# Variants of a nanobody against a Verrucomicrobiales nucleotidyl transferase domain protein

The target is a polymerase nucleotidyl transferase domain-containing protein from Verrucomicrobiales.

Target sequence: MTDIKRYCDDIAAACKPQRIILFGSYAYGKPTEDSDVDVLVVLPKSRRVMRDTAVKIRLKVDADFPVDVLVRGEVEVERRVRQKDLFMTHITNEGKVMYEAVHA

Starting nanobody, numbered sequentially along the chain: EVQLVESGGGLVQPGGSLTLSCAASGFTSSKYIMAWYRQAPGKKRELVAAIFLGGSTQYMDSVKGRFTISRDNAKNSVYLQMNSLRAEDTAVYYCAREEGYFIGPDSWGQGTLVTVSS

Structure prediction before any mutation:
Amino acid sequence: MTDIKRYCDDIAAACKPQRIILFGSYAYGKPTEDSDVDVLVVLPKSRRVMRDTAVKIRLKVDADFPVDVLVRGEVEVERRVRQKDLFMTHITNEGKVMYEAVHA
Amino acid sequence: EVQLVESGGGLVQPGGSLTLSCAASGFTSSKYIMAWYRQAPGKKRELVAAIFLGGSTQYMDSVKGRFTISRDNAKNSVYLQMNSLRAEDTAVYYCAREEGYFIGPDSWGQGTLVTVSS
């Protein structure tokens, strides 16, 4: 968990997201040796989501463990939750928030 | 006031070494990705090396194995050890505080000149 937190802090320092959410087996299951660490990086509404952002994170932010990184904009996340998308709703309701931007 | 002050530049022969230093003040440097950039005459400023919060580092391809970025949080300072210097390394070197690694810097120093020449 300390290594996952450090990784999320480095992602936050790299791209200044609105939040980072840990999901999957490391958040609510029983991880195995073959399990990836699953993270969702939510970019703020003011930022355009570029399709290569997840690849850049994987290449430039070092992880000592297998990781799967998803990058989405806050608008899309809100829309999918509003539309009852099971995947996004489960992540946002049951995932572990590893980073959240400070507003006030 | 945020300030970044570079030092350690100079004239060196090919194959030589230099250590650049960056003293930070007005902020806690350990809370940021810190970086070295360089600008050769007539060229755009380019990222040379960066050091992340947890100590992980990134380098441009042409300096890997020759340059080492490090930080001393107690001194609020960042360093660039440059070995096996080549003529192509001639540039003004800038210390930078990254707003975000994928966003770019929000603060720069004045720069220190490194000249590699016979």

All structures and outcomes described here are computational predictions, not measurements.

Step 1. F102Y in the binder's CDR3 produces far looser predicted binding than the starting design. The original F102 makes a backbone-to-backbone hydrogen bond with target A14 and rests against the target's helical residues A14, C15, K56, I57 and K60. The tyrosine variant cannot be placed reliably on the target. Its added hydroxyl may be costly to bury among these largely nonpolar contacts.

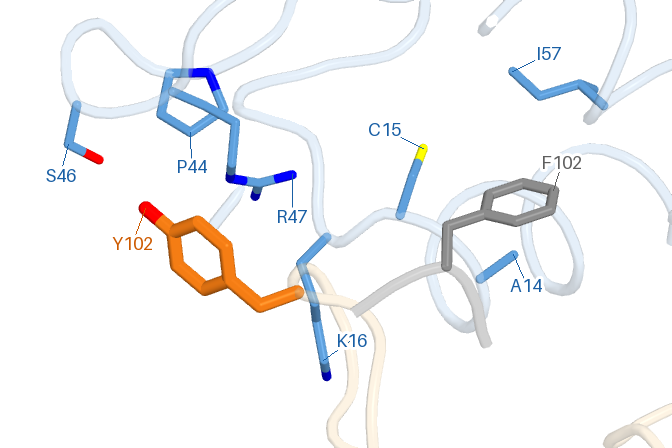
F102Y overlaid on the earlier pose, with the old side chain gray, the new one orange, and target residues including A14, C15 and I57 blue. Here and below, any dashes link polar atoms that lie close in one sampled model; a bond that most other predictions lack is treated as absent in the text.

Step 2. For Y101T, the computed verdict is a severely impaired binder. Binder Y101, also in CDR3, pairs its backbone with that of target A14 and lies against A14 and K60. No dependable complex emerges with threonine, whose short, β-branched side chain is probably a poor substitute for a broad aromatic ring.

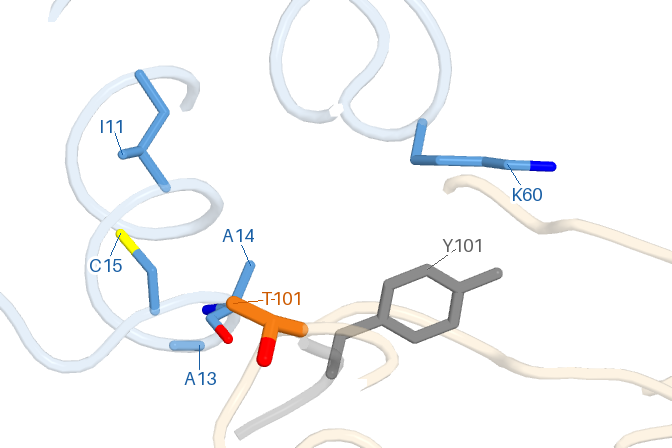
Y101T overlaid on the earlier pose, near target A13, A14, C15 and K60.

Step 3. Variant I103G behaves in the model as a badly compromised binder. Binder I103 leans on K16 in a target loop, and without it the binding orientation becomes uncertain. Glycine removes a surface suited to the lysine's hydrocarbon stem and may also make CDR3 too flexible.

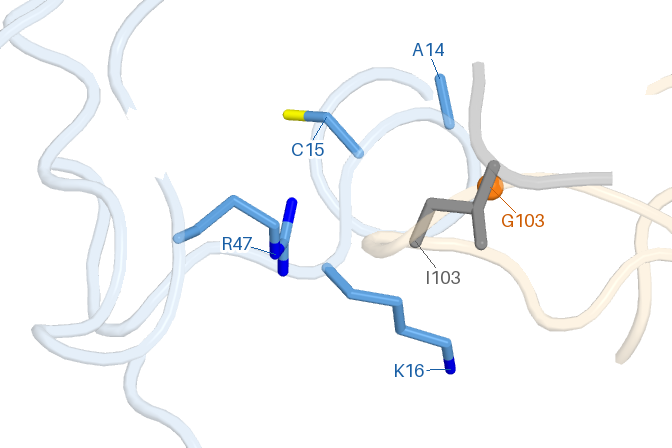
I103G overlaid on the earlier pose, with target A14, C15, K16 and R47.

Step 4. Against this target, S56T is predicted to be a worse binder than the working design, which is still the starting sequence. Serine and threonine at this CDR2 position both touch the target's loop residue D62. The extra methyl group finds no new partner, and the contacts do not explain the decline.

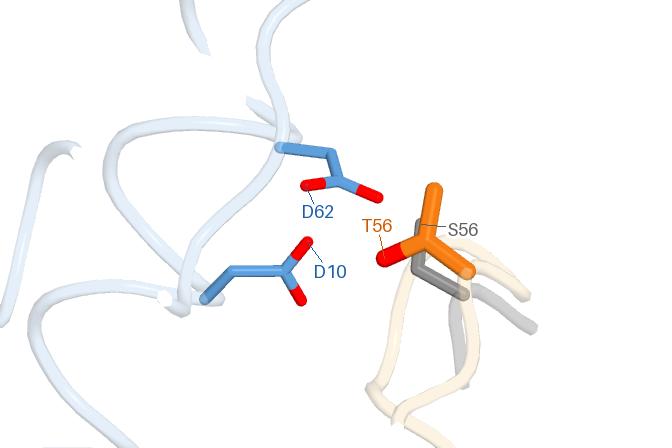
S56T beside target D10 and D62.

Step 5. Relative to the working design, I33W with F102L is expected to bind far worse. Binder I33, in CDR1, covers target A13 and A14, next to the patch occupied by binder F102. The double mutant has no well-defined placement. Tryptophan may crowd the helix and leucine may underfill the phenylalanine's site, but their effects cannot be separated.

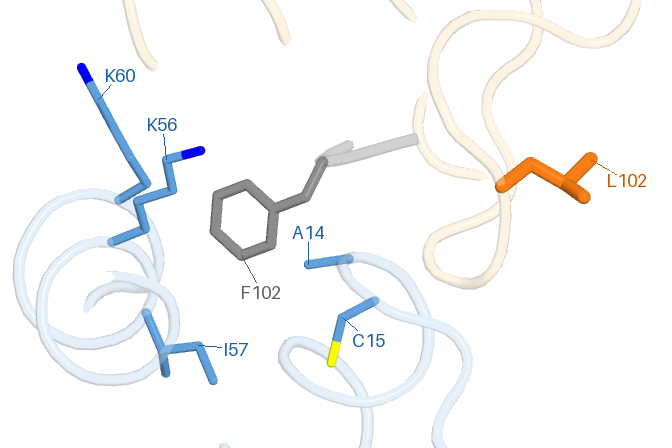
F102L overlaid on the earlier pose, among target A14, C15, K56, I57 and K60.

Step 6. S56K produces tighter predicted binding than the working design. The lysine keeps the contact with target D62 and adds a salt bridge to target D64, so its length and positive charge appear to suit this acidic loop. Elsewhere, binder Q58 gains a hydrogen bond to target D62, while binder F52 and F102 both meet target V61. S56K is carried forward.

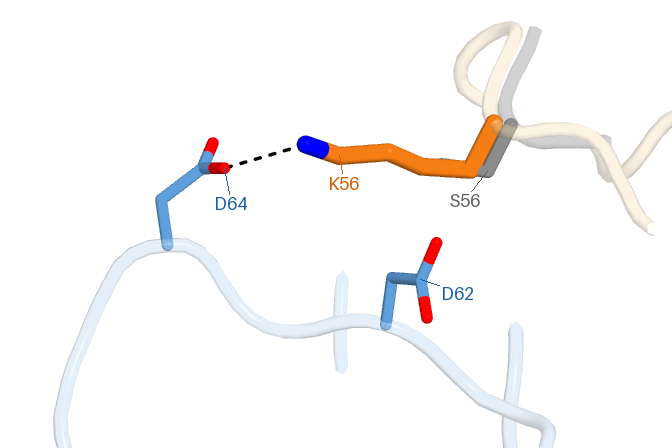
S56K with target D62 and D64.

Step 7. For I33F with F102R, the modelled verdict is a greatly impaired binder. The pair enlarges the side chain over target A13 and A14 and puts a positive charge where binder F102 meets target K56, I57 and K60. No trustworthy arrangement results. Crowding and charge repulsion are both plausible, though neither mutation is tested alone.

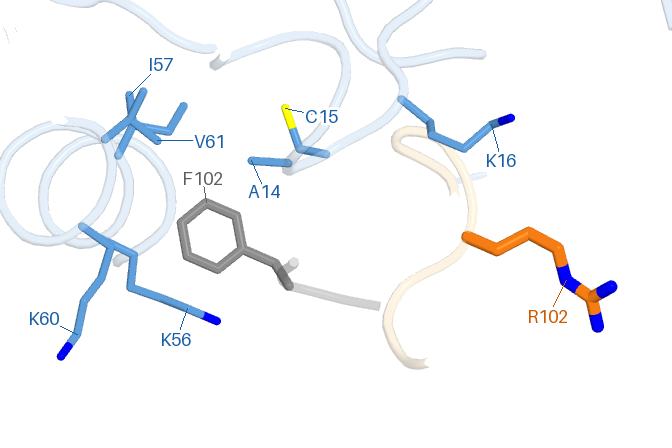
F102R overlaid on the earlier pose, near target A14, K56, I57, K60 and V61.

Step 8. Variant F102G behaves as a much weaker binder in the prediction, and its position on the target is unresolved. Glycine could in principle keep the backbone hydrogen bond to target A14, but it has nothing to lay against target C15, I57 or V61. This suggests that the ring itself helps anchor CDR3.

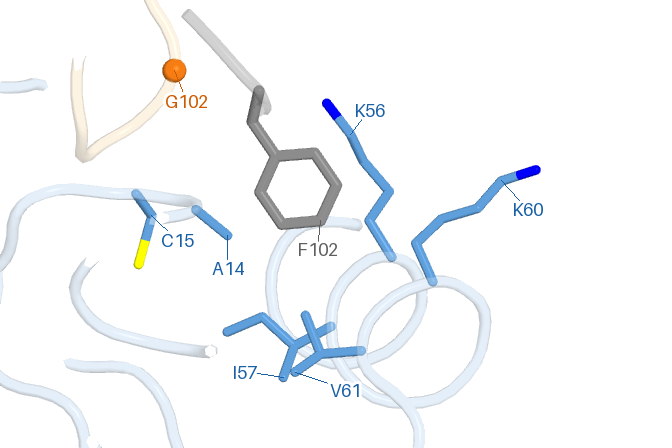
F102G overlaid on the earlier pose, with target A14, C15, K56, I57, K60 and V61.

Step 9. Against this target, E99Y with Y101F is predicted to be a better binder than the working design. Binder E99 only grazes target A13 and K16, whereas Y99 settles against K16. Binder F101 retains the packing and backbone hydrogen bond with target A14 and adds a backbone bond to A13, though it leaves K60. Contacts of binder I33 with target A14 and binder F102 with target V61 also lapse. Better cover of the lysine and fuller backbone pairing may outweigh these losses. The gain belongs to the pair, and both mutations join the working design.

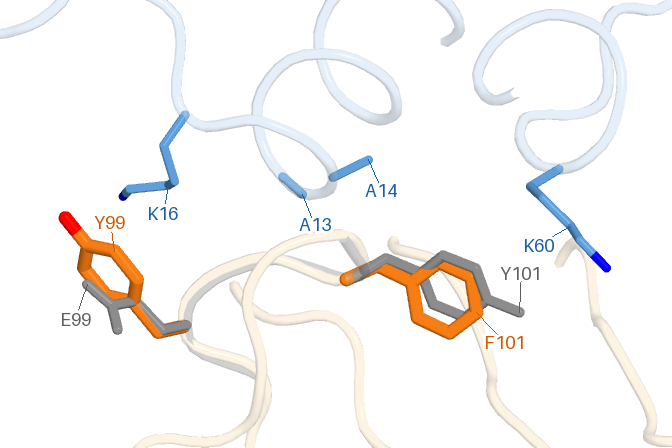
E99Y and Y101F with target A13, A14, K16 and K60.

Step 10. Relative to the updated working design, F102Y is expected to bind far worse. As in step 1, the phenylalanine's seat among target A14, C15, K56, I57 and K60 gives way to an uncertain complex. The neighboring CDR3 mutations have apparently made the hydroxyl no easier to accommodate.

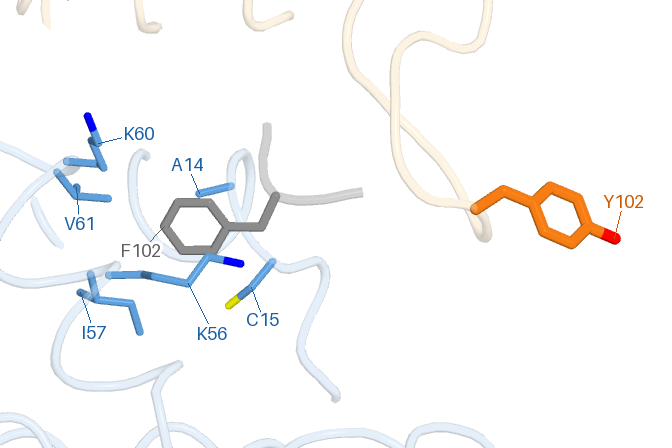
F102Y overlaid on the earlier pose, among target A14, C15, K56, I57, K60 and V61.

Step 11. G54S in CDR2 produces tighter computed binding than the working design. The glycine scarcely reaches the target's helical D10, while serine hydrogen-bonds to it through both backbone and side chain. A small hydroxyl donor seems well matched to a carboxylate so close to the binder's main chain. G54S is kept alongside S56K, E99Y and Y101F.

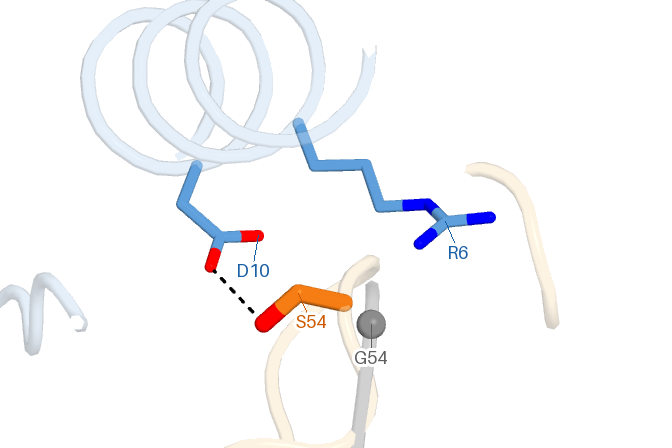
G54S beside target R6 and D10.

Step 12. For F52K, the predicted verdict is a severely impaired binder. Binder F52 lies against target D10, and although lysine might seem a natural partner for an aspartate, the variant has no reliable binding mode. The flat ring probably supplies packing, or support for CDR2, that a flexible charged chain cannot.

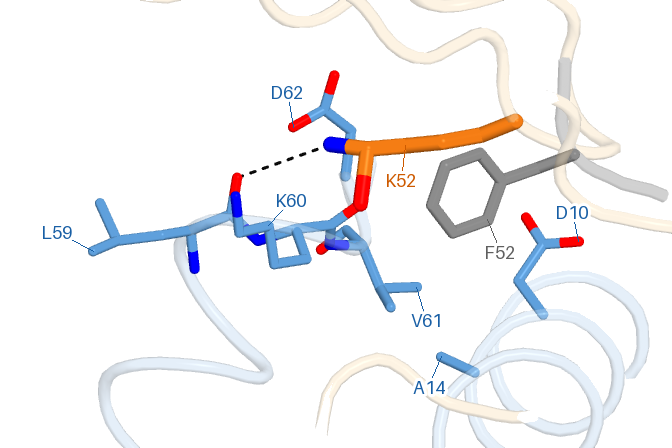
F52K with target D10, A14, K60, V61 and D62.

Step 13. The variant combining F52E and F102L behaves in the model as a heavily compromised binder. It gives up the ring against target D10 and the ring against the patch around target I57, and it cannot be positioned with confidence. Glutamate may also repel D10, but the loss cannot be assigned to either mutation alone.

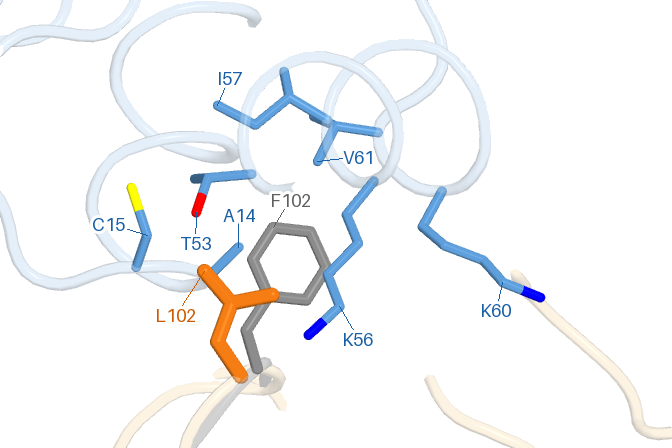
F102L overlaid on the earlier pose, near target A14, C15, K56, I57 and K60.

Step 14. Against this target, S54R is predicted to be a far worse binder than the working design. Arginine touches target R6 and D10, forms salt bridges with D10 and D64, and hydrogen-bonds to the backbone of D62. These contacts look favorable and do not by themselves explain the result. Losing the serine's close hydrogen bonds to D10, and confining a long cation beside R6, may cost more than they return.

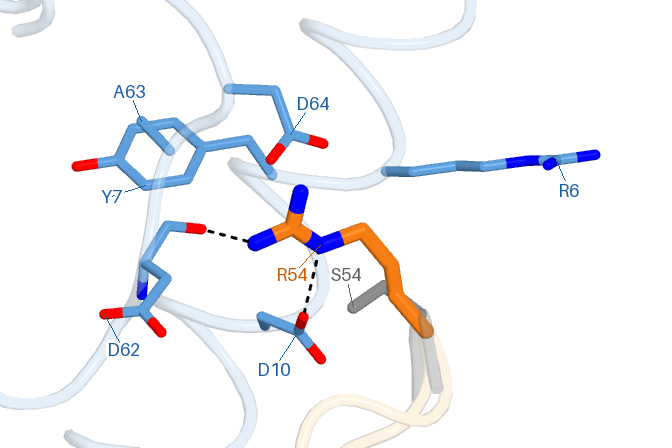
S54R among target R6, D10, D62 and D64.

Step 15. Relative to the working design, F102E is expected to bind far worse. Target K56 and K60 border this site, yet the glutamate variant yields no convincing complex. Those lysines probably offer binder F102 their hydrocarbon stems, making the site, with target A14, C15 and I57, more nonpolar than its charges suggest.

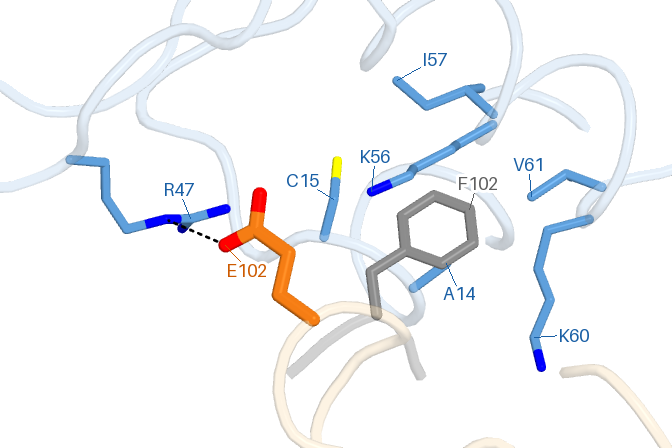
F102E with target A14, C15, K56, I57 and K60.

Step 16. Y99I produces much looser predicted binding than the working design. Where tyrosine rests on target K16, isoleucine only brushes A13 and K16. Binder F101 also loses its backbone bond to target A13, and binder F102 loses both its backbone bond and its packing with target A14. The ring at position 99 may therefore help hold CDR3 in register, a role that hydrophobicity alone does not appear to fill.

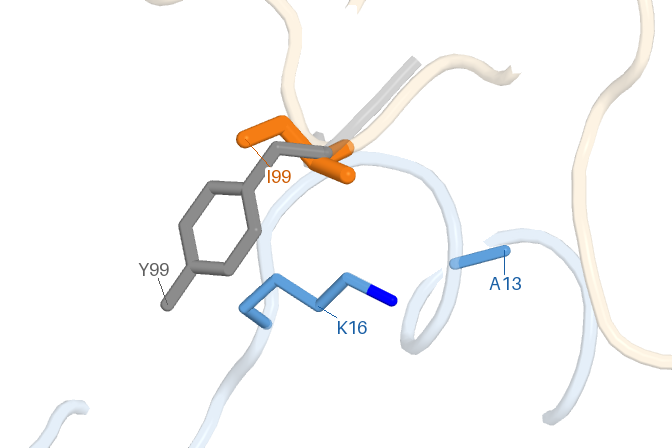
Y99I beside target A13 and K16.

Step 17. For F102D, the computed verdict is a greatly impaired binder. Aspartate forms a salt bridge with target K56 but loses the phenylalanine's packing and its backbone bond to target A14. Binder F101 now meets target K56 and I57 and drops its bond to A13, while binder I103 leaves target K16. The neighboring ring seems to shift toward the vacated site, and the new ion pair does not compensate.

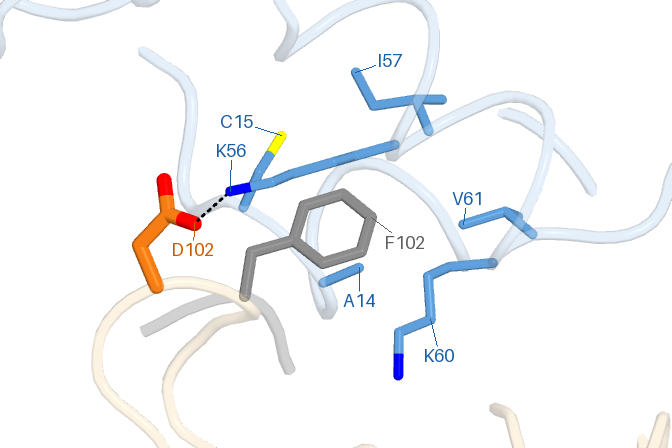
F102D among target A14, C15, K56, I57, K60 and V61.

Step 18. Variant G100N behaves as a much poorer binder in the prediction. Binder G100 skims target A13, A14 and K16, whereas asparagine presses on C15. Binder Y99 gains a backbone hydrogen bond to target K16, and binder F101 reaches target C15 and K56. However, the same backbone bonds to target A13 and A14 disappear as in step 16, along with the packing of binder F102 on A14. Glycine probably permits the loop shape that this pairing needs.

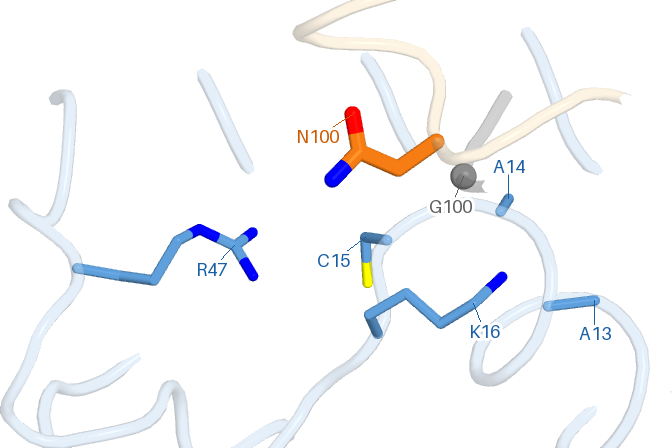
G100N with target A13, A14, C15, K16 and R47.

The best design of the series is the working design from step 11. It carries G54S, S56K, E99Y and Y101F, has a confidently modelled interface, and is predicted to bind far better than the start.

Final sequence: EVQLVESGGGLVQPGGSLTLSCAASGFTSSKYIMAWYRQAPGKKRELVAAIFLSGKTQYMDSVKGRFTISRDNAKNSVYLQMNSLRAEDTAVYYCAREYGFFIGPDSWGQGTLVTVSS

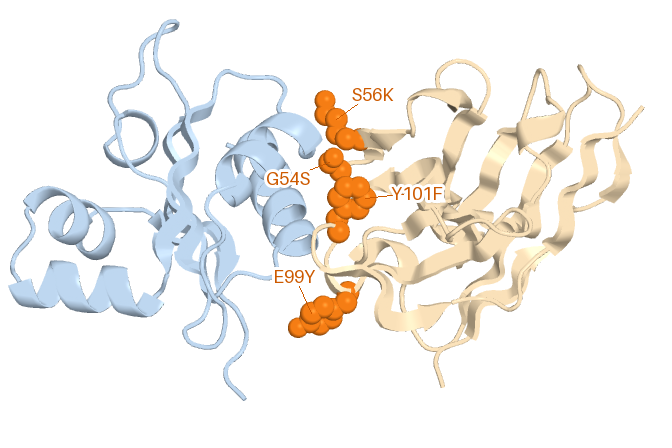
The whole final complex, with the target pale blue, the binder pale orange, and the side chains that differ from the start shown as orange spheres.

The predictions favor a CDR3 that pairs its backbone with target A13 and A14 and surrounds those bonds with close packing. Binder position 102 calls for phenylalanine, set against target A14, C15, K56, I57 and K60. Around it, the preferred arrangement is tyrosine at 99 together with phenylalanine at 101, glycine at 100, and isoleucine at 103, with Y99 and I103 both covering target K16. In CDR1, I33 lies over target A13 and A14, although its tolerance for change is never tested in isolation.

In CDR2, the predictions favor partners of the appropriate length for the target's acidic residues: a small serine at 54 for D10, and a long lysine at 56 for D62 and D64. Binder F52 and the backbone of L53 also engage target D10, while binder Q58 hydrogen-bonds to target D62 and the backbone of K60.

The predictions disfavor a hydroxyl, a charge or loss of the ring at binder position 102, lysine in place of the ring at 52, and arginine at 54. They also count against the β-branched replacements tried at 56, 99 and 101, asparagine at 100, and glycine at 103. A new salt bridge is favored here when it adds to the existing contacts, and disfavored when it comes at the expense of aromatic packing or backbone hydrogen bonds.